Editing a nanobody against a YgiT-type zinc finger protein

The target was a YgiT-type zinc finger domain-containing protein, possibly just one domain of it: MMPFTQCPVCSGELAEKQVEKLLRGGCHTAMICVPAEVCLHCGERLYSQDIVRRFEQIRTKLQRQEVSEFQPLGQSFRVAESGLTYDHA

The starting nanobody, numbered sequentially rather than by an antibody scheme: EVQLVESGGGLVQAGGSLGLSCSASGLDFEYLIMGWYRQAPGKQREFVARIGPSGSTGYADTVKGRFTISRDNAKNTVYLQMNSLKPEDTAVYYCSSFIFRSPEYWGQGTLVTVSS

A model of the two together, with the target as the first chain:
Amino acid sequence: MMPFTQCPVCSGELAEKQVEKLLRGGCHTAMICVPAEVCLHCGERLYSQDIVRRFEQIRTKLQRQEVSEFQPLGQSFRVAESGLTYDHA
Amino acid sequence: EVQLVESGGGLVQAGGSLGLSCSASGLDFEYLIMGWYRQAPGKQREFVARIGPSGSTGYADTVKGRFTISRDNAKNTVYLQMNSLKPEDTAVYYCSSFIFRSPEYWGQGTLVTVSS
Repeated sequence: MMPFTQCPVCSGELAEKQVEKLLRGGCHTAMICVPAEVCLHCGERLYSQDIVRRFEQIRTKLQRQEVSEFQPLGQSFRVAESGLTYDHA
Repeated sequence: EVQLVESGGGLVQAGGSLGLSCSASGLDFEYLIMGWYRQAPGKQREFVARIGPSGSTGYADTVKGRFTISRDNAKNTVYLQMNSLKPEDTAVYYCSSFIFRSPEYWGQGTLVTVSS
């Protein structure tokens, strides 16, 4: 099979873009920007094997809570479910 | 080691239904486009259906409306539900996995025979 010049799913036009990918592991989420071929019609993203391998490496670090080398991006919050009253602090 | 294993093939009467599955191992399945192809005796292998990681699908015109591709990323499995089968659907059906833009990995195939 020859490589596709169009989206393998819908035959739409592919364009190389930098995309944001969120990766979850354990209780952590990390964001990384990577190049991907993106279908302009259906939105499917094609990642190279090196990029997929990088995703799995990051996910493994997140699962192990090895995040000291990652730059904090912001905060996520869990909404309390314990009742109608919250701490007044 | 990458391994794609098809199952579910068999003999079915025209108008009947059959479900195929393909179990993948050794791959980062959730990021990959998966596909079904088929090859009838004496013919070239032809595209049947493909499914992207986000669930987008594409079908050959000869199977649209009759076949449905789906995936279960938790089980690393892709499925092909075949309804309203015709004798011309008789073929060995192959599961394929893409690397980037190319179908790089193939299963051994599962035979589907549709009799009149």

Every structure and outcome here was computationally predicted, and none was measured.

The first design changed the binder's Arg50 to Trp, and predicted binding fell relative to the starting nanobody, the initial running best. In CDR2, Arg50 had rested against the target's Phe4 and Pro8 and hydrogen-bonded to the Pro8 backbone. The variant could not be placed reliably, perhaps because a rigid ring could not mimic arginine's reach.

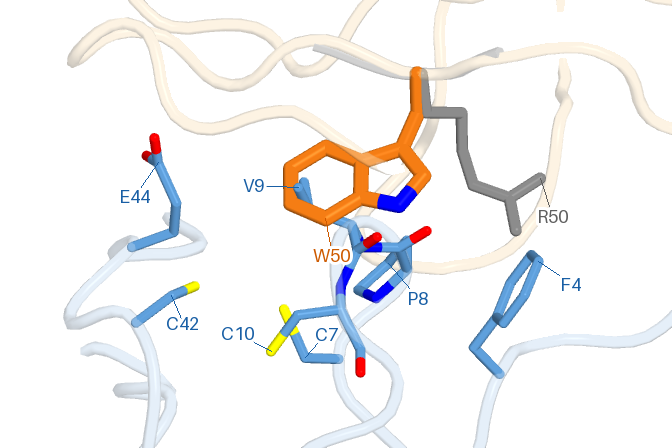
Arg50 to Trp, overlaid on the earlier pose near Phe4 and Pro8, with the old side chain gray, the new one orange and target residues blue. These views use one predicted model apiece and draw its polar contacts as dashes; the text goes by what most predictions agree on, which may be fewer bonds.

With Arg50 to Tyr, the binder was predicted to be a looser partner. Again no dependable pose emerged. Tyrosine can donate a hydrogen bond, but presumably could not reproduce arginine's fit at the target's Pro8.

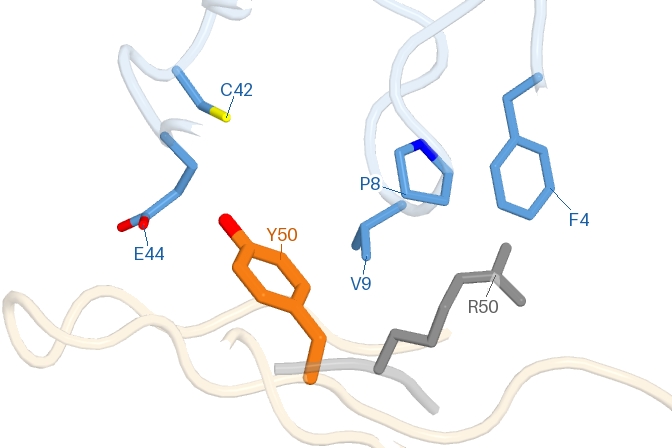
Arg50 to Tyr beside the target's Phe4, Pro8 and Val9.

After Pro53 to Tyr, in CDR2, the complex was expected to form about as readily. Proline had only grazed the target's Glu44, whereas tyrosine made a backbone hydrogen bond to it. Three contacts vanished elsewhere, possibly offsetting that gain, and the edit was not kept.

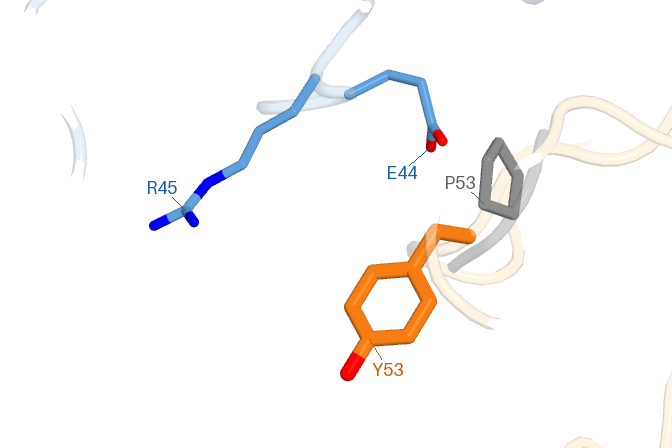
Pro53 to Tyr beside the target's Glu44 and Arg45.

The Tyr31 to Arg design performed worse than the running best in the prediction. This CDR1 tyrosine had packed against the target's Lys21, Val52 and Phe55 and hydrogen-bonded to Glu56 and Arg59. The variant's placement was uncertain. Arginine probably suited the site poorly, removing the ring and bringing positive charge near Lys21 and Arg59.

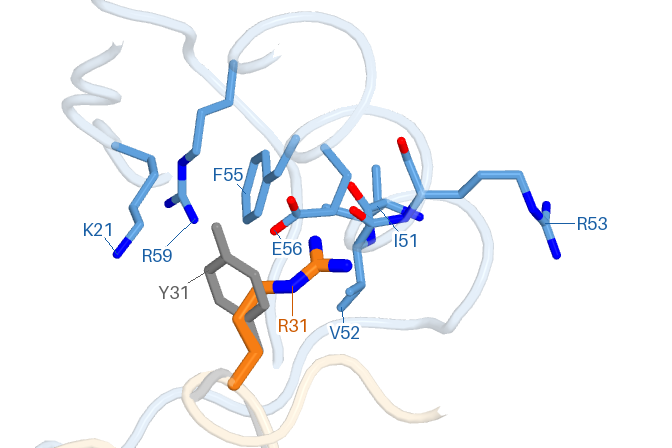
Tyr31 to Arg, overlaid on the earlier pose near the target's Lys21, Val52, Phe55, Glu56 and Arg59.

Gly55 to Asn, in CDR2, neither raised nor lowered predicted affinity appreciably. Glycine's backbone hydrogen bond to the target's Glu44 gave way to a glancing contact, and the binder's Ser54 lost a bond to the same glutamate. Its Tyr31 gained packing against the target's Arg59, perhaps compensating. Glycine stayed.

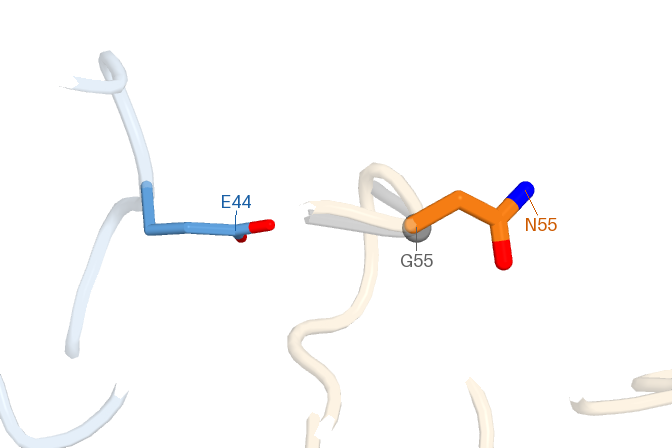
Gly55 to Asn beside the target's Glu44.

The Ser56 to Lys design showed essentially unchanged predicted binding. This CDR2 serine had touched the target's Cys42 and Glu44, hydrogen-bonding to the latter. Lysine kept only the Cys42 contact and formed no salt bridge, a reminder that nearby opposite charges need not pair. Serine remained.

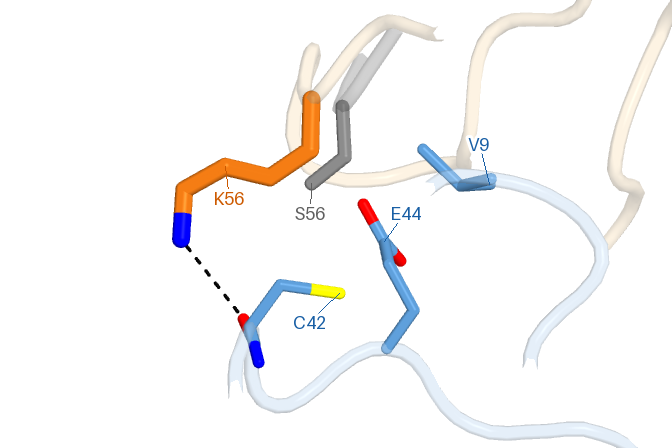
Ser56 to Lys beside the target's Cys42 and Glu44.

For Gly52 to Lys, the computed result was a loss relative to the running best. This CDR2 glycine had just brushed the target's Val9 and Glu44, and the variant had no trustworthy pose. A residue with few contacts can still matter, and here there may have been no room for a long side chain.

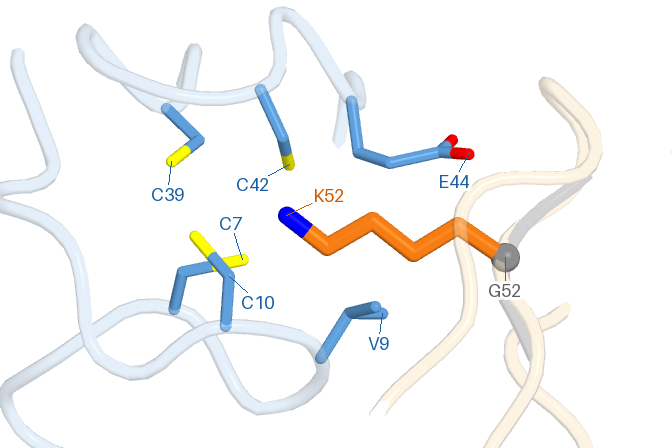
Gly52 to Lys, overlaid on the earlier pose near the target's Val9, Cys42 and Glu44.

Arg50 to Lys made the binder a looser partner in the prediction, without a well-defined pose. Since lysine preserved the positive charge, charge alone seemed insufficient. With the two aromatic replacements, this suggested that arginine's length and flat, hydrogen-bonding tip mattered at the target's Pro8.

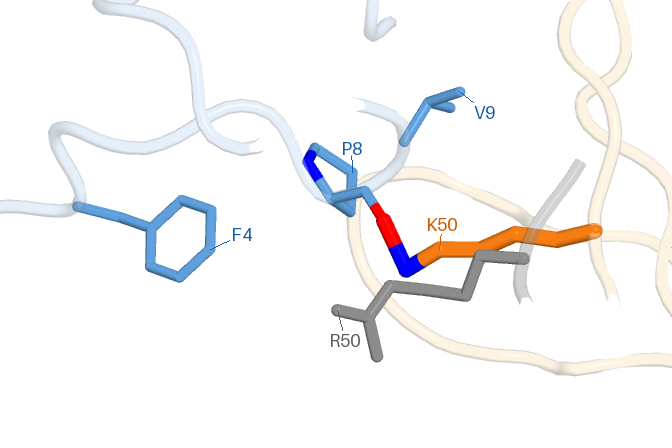
Arg50 to Lys beside the target's Phe4, Pro8 and Val9.

After Asp28 to Ser, in CDR1, the complex was expected to form more readily. Aspartate had touched the target's Val52 but sat close to the similarly negative Glu56. Serine instead packed against Glu56 and hydrogen-bonded to it, plausibly turning repulsion into attraction. This design became the running best.

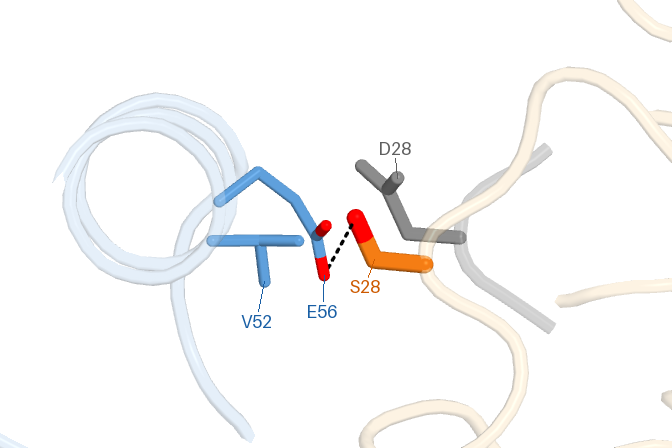
Asp28 to Ser beside the target's Val52 and Glu56.

The Ile33 to Thr design was predicted to perform far worse than the running best. In CDR1, isoleucine had lain against a hydrophobic patch formed by the target's Pro8, Val9 and Leu46. Threonine, smaller and polar, probably covered it poorly, and no reliable pose was found.

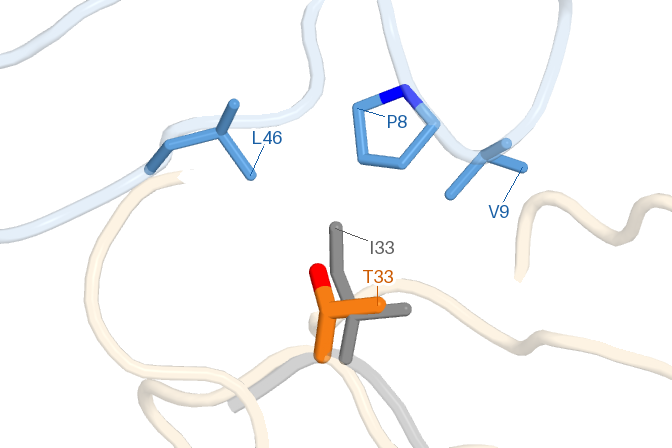
Ile33 to Thr beside the target's Pro8, Val9 and Leu46.

Phe100 to Leu, in CDR3, raised predicted affinity. Phenylalanine had contacted the target's Glu37, Leu46, Tyr47 and Ser48, while leucine kept the first two and added Phe4. The binder's Tyr31, Pro53 and Ile99 now reached the target's Tyr47, Leu46 and Ser48, respectively, although some other contacts disappeared. The smaller hydrophobic side chain may have let its neighbors settle better. The edit joined Ser28 in the running best.

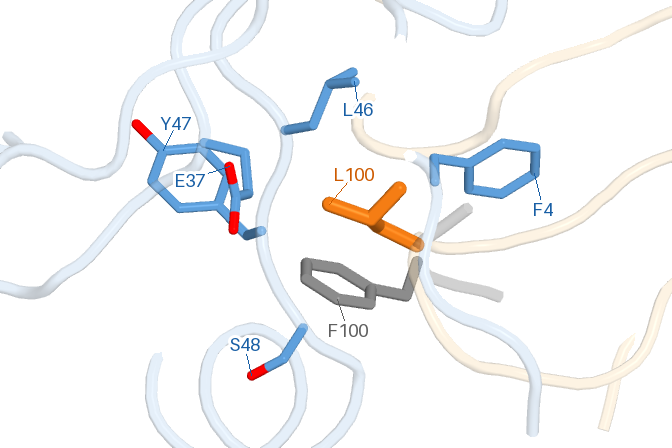
Phe100 to Leu among the target's Phe4, Glu37, Leu46, Tyr47 and Ser48.

The Ser102 to Asn design showed much poorer predicted binding. This CDR3 serine had hydrogen-bonded to the target's Gln49, whereas asparagine only skimmed Pro3. The binder's Leu100 also left the target's Phe4 and Glu37 for Ser48. The loop may have shifted unfavorably, though the contacts did not clearly explain so large a drop.

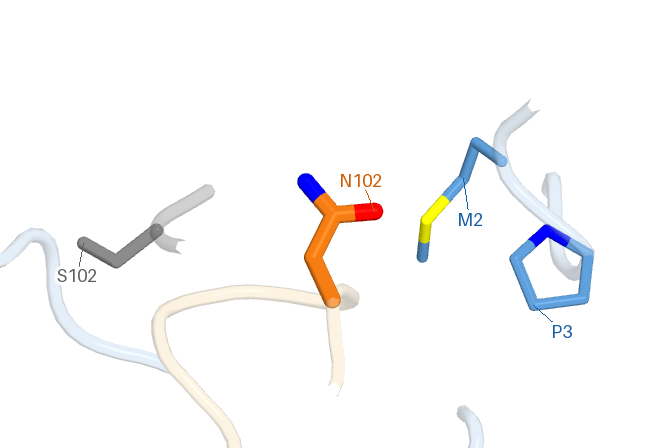
Ser102 to Asn near the target's Met2 and Pro3, with the old binder overlaid on the new pose.

For Pro53 to Gly, the computed result was a loss relative to the running best. Proline's packing against the target's Leu46 was replaced by a backbone hydrogen bond to Glu44, while the binder's Gly55 and Ser56 lost their bonds to that glutamate. Since tyrosine had been tolerated earlier, glycine's extra flexibility may have unsettled CDR2.

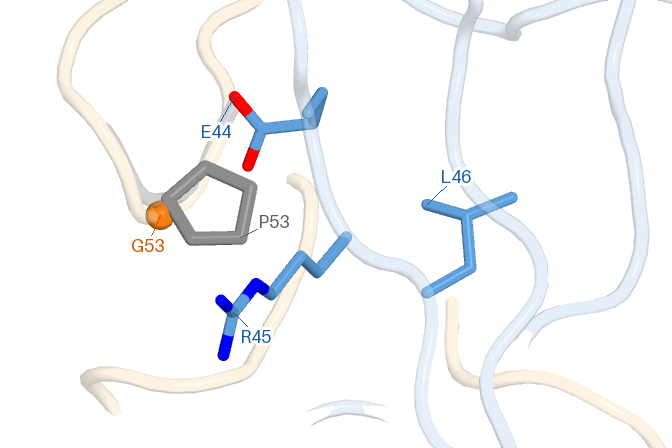
Pro53 to Gly beside the target's Glu44, Arg45 and Leu46.

Ser102 to Leu left the binder an about equally tight partner in the prediction, and was not adopted. Leucine gave up the hydrogen bond to the target's Gln49 but lay against Met1, Met2 and Pro3. That largely hydrophobic packing may have supplied compensation that asparagine could not.

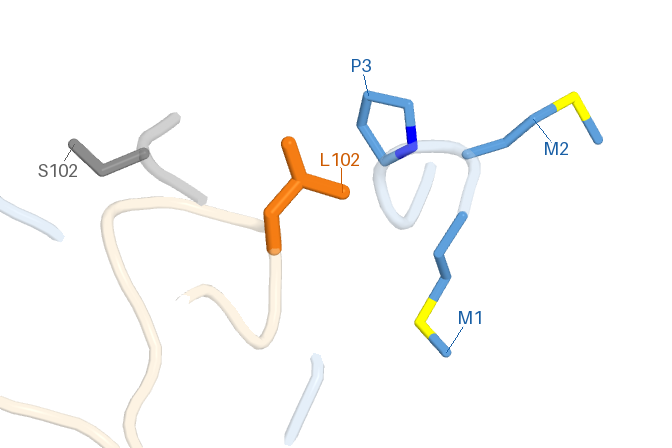
Ser102 to Leu near the target's Met1, Met2 and Pro3, with the old binder overlaid on the new pose.

After Ser56 to Ala, the complex was expected to form about as readily. Alanine still touched the target's Cys42 and Glu44 and kept the backbone hydrogen bond to Glu44, losing the side-chain one. As with lysine, the serine hydroxyl appeared dispensable, but the running best stood.

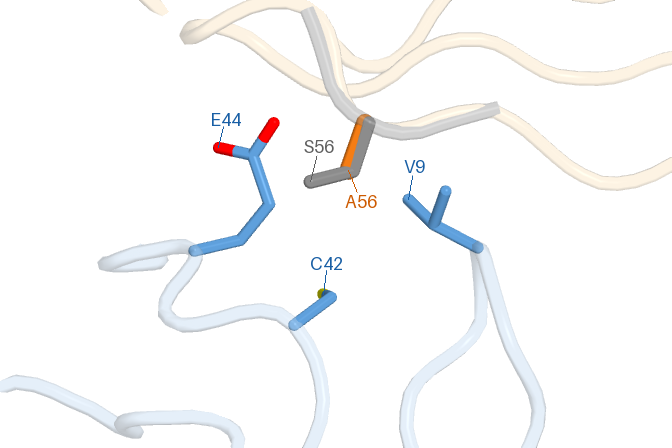
Ser56 to Ala beside the target's Val9, Cys42 and Glu44.

The Ile33 to Glu design performed far worse in the prediction and could not be positioned with confidence. Isoleucine had been covering the target's Pro8 and Leu46. Burying a charge there, near the target's Glu44, would probably be costly, and both this and the threonine result pointed to a need for hydrophobic bulk.

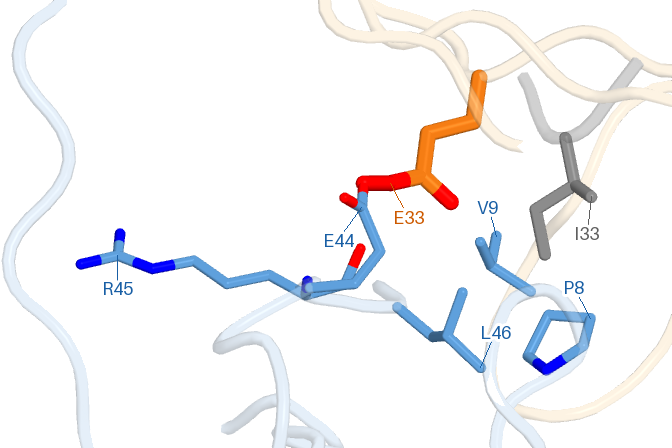
Ile33 to Glu near the target's Pro8, Val9, Glu44 and Leu46.

Leu32 to Ser, in CDR1, raised predicted affinity. Neither residue contacted the target consistently. Elsewhere, the binder's Ser56 gained a hydrogen bond to the target's Cys42 backbone, while Leu100 lost its contact with Phe4 and Ser102 its bond to Gln49. These changes did not readily explain the gain, which was presumably indirect. The edit was carried into the running best.

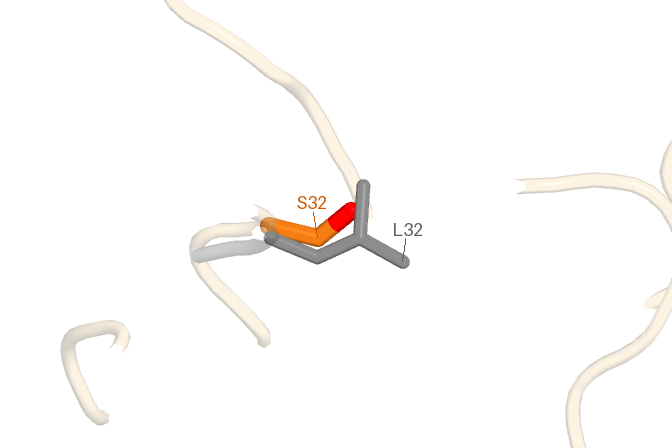
Leu32 to Ser, with no target residue close enough to be drawn.

The Arg101 to Met design showed roughly unchanged predicted binding. This CDR3 arginine had formed a salt bridge with the target's Glu37 in the starting design, but by now had no stable contact, so there was probably little to lose. Methionine only brushed the target's Ser48 and Gln49, and was not kept.

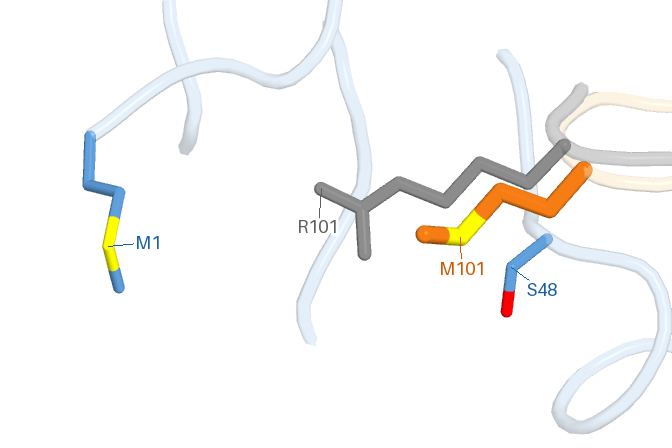
Arg101 to Met near the target's Met1 and Ser48.

The best design overall combined Asp28 to Ser, Leu32 to Ser and Phe100 to Leu. It was predicted to bind far better than the starting nanobody, with a confidently modelled interface.

Its sequence was: EVQLVESGGGLVQAGGSLGLSCSASGLSFEYSIMGWYRQAPGKQREFVARIGPSGSTGYADTVKGRFTISRDNAKNTVYLQMNSLKPEDTAVYYCSSFILRSPEYWGQGTLVTVSS

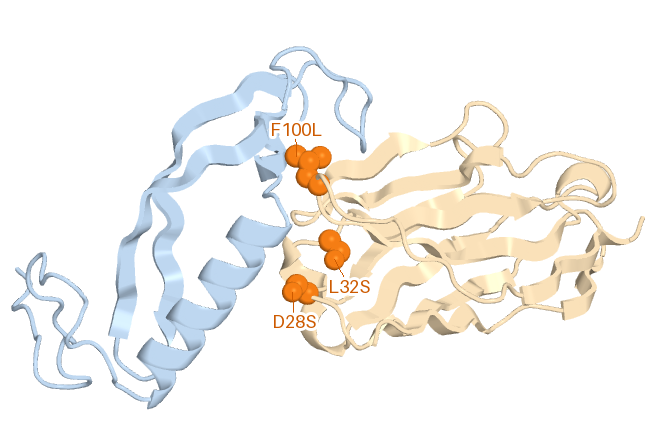
The final complex, with the target pale blue, the binder pale orange and the side chains that differ from the start as orange spheres.

The predictions favored a binder that covered the target's Pro8 and Leu46 with hydrophobic side chains. Ile33 touched both, supported by Phe98 at Pro8 and by Pro53 and Leu100 at Leu46. Position 100 did better with leucine than phenylalanine, and position 50 favored arginine, hydrogen-bonded to the Pro8 backbone, over every replacement tried.

Along the target's helical surface, the favored arrangement was the binder's Tyr31 against Val52 and Phe55, its Glu30 paired with Arg59, and a neutral hydrogen-bonding residue at position 28 facing Glu56. The binder's Ile99, Leu100 and Ser102 met the target's Gln49. Binder residues 54 to 56 hydrogen-bonded to the target's Glu44, though positions 55 and 56 tolerated the changes tried, as did 101. Position 32 favored serine over leucine without direct contact.

The predictions argued against polar or charged residues at binder position 33, an acid at 28, arginine at 31, lysine in place of Gly52, glycine at 53 and asparagine at 102.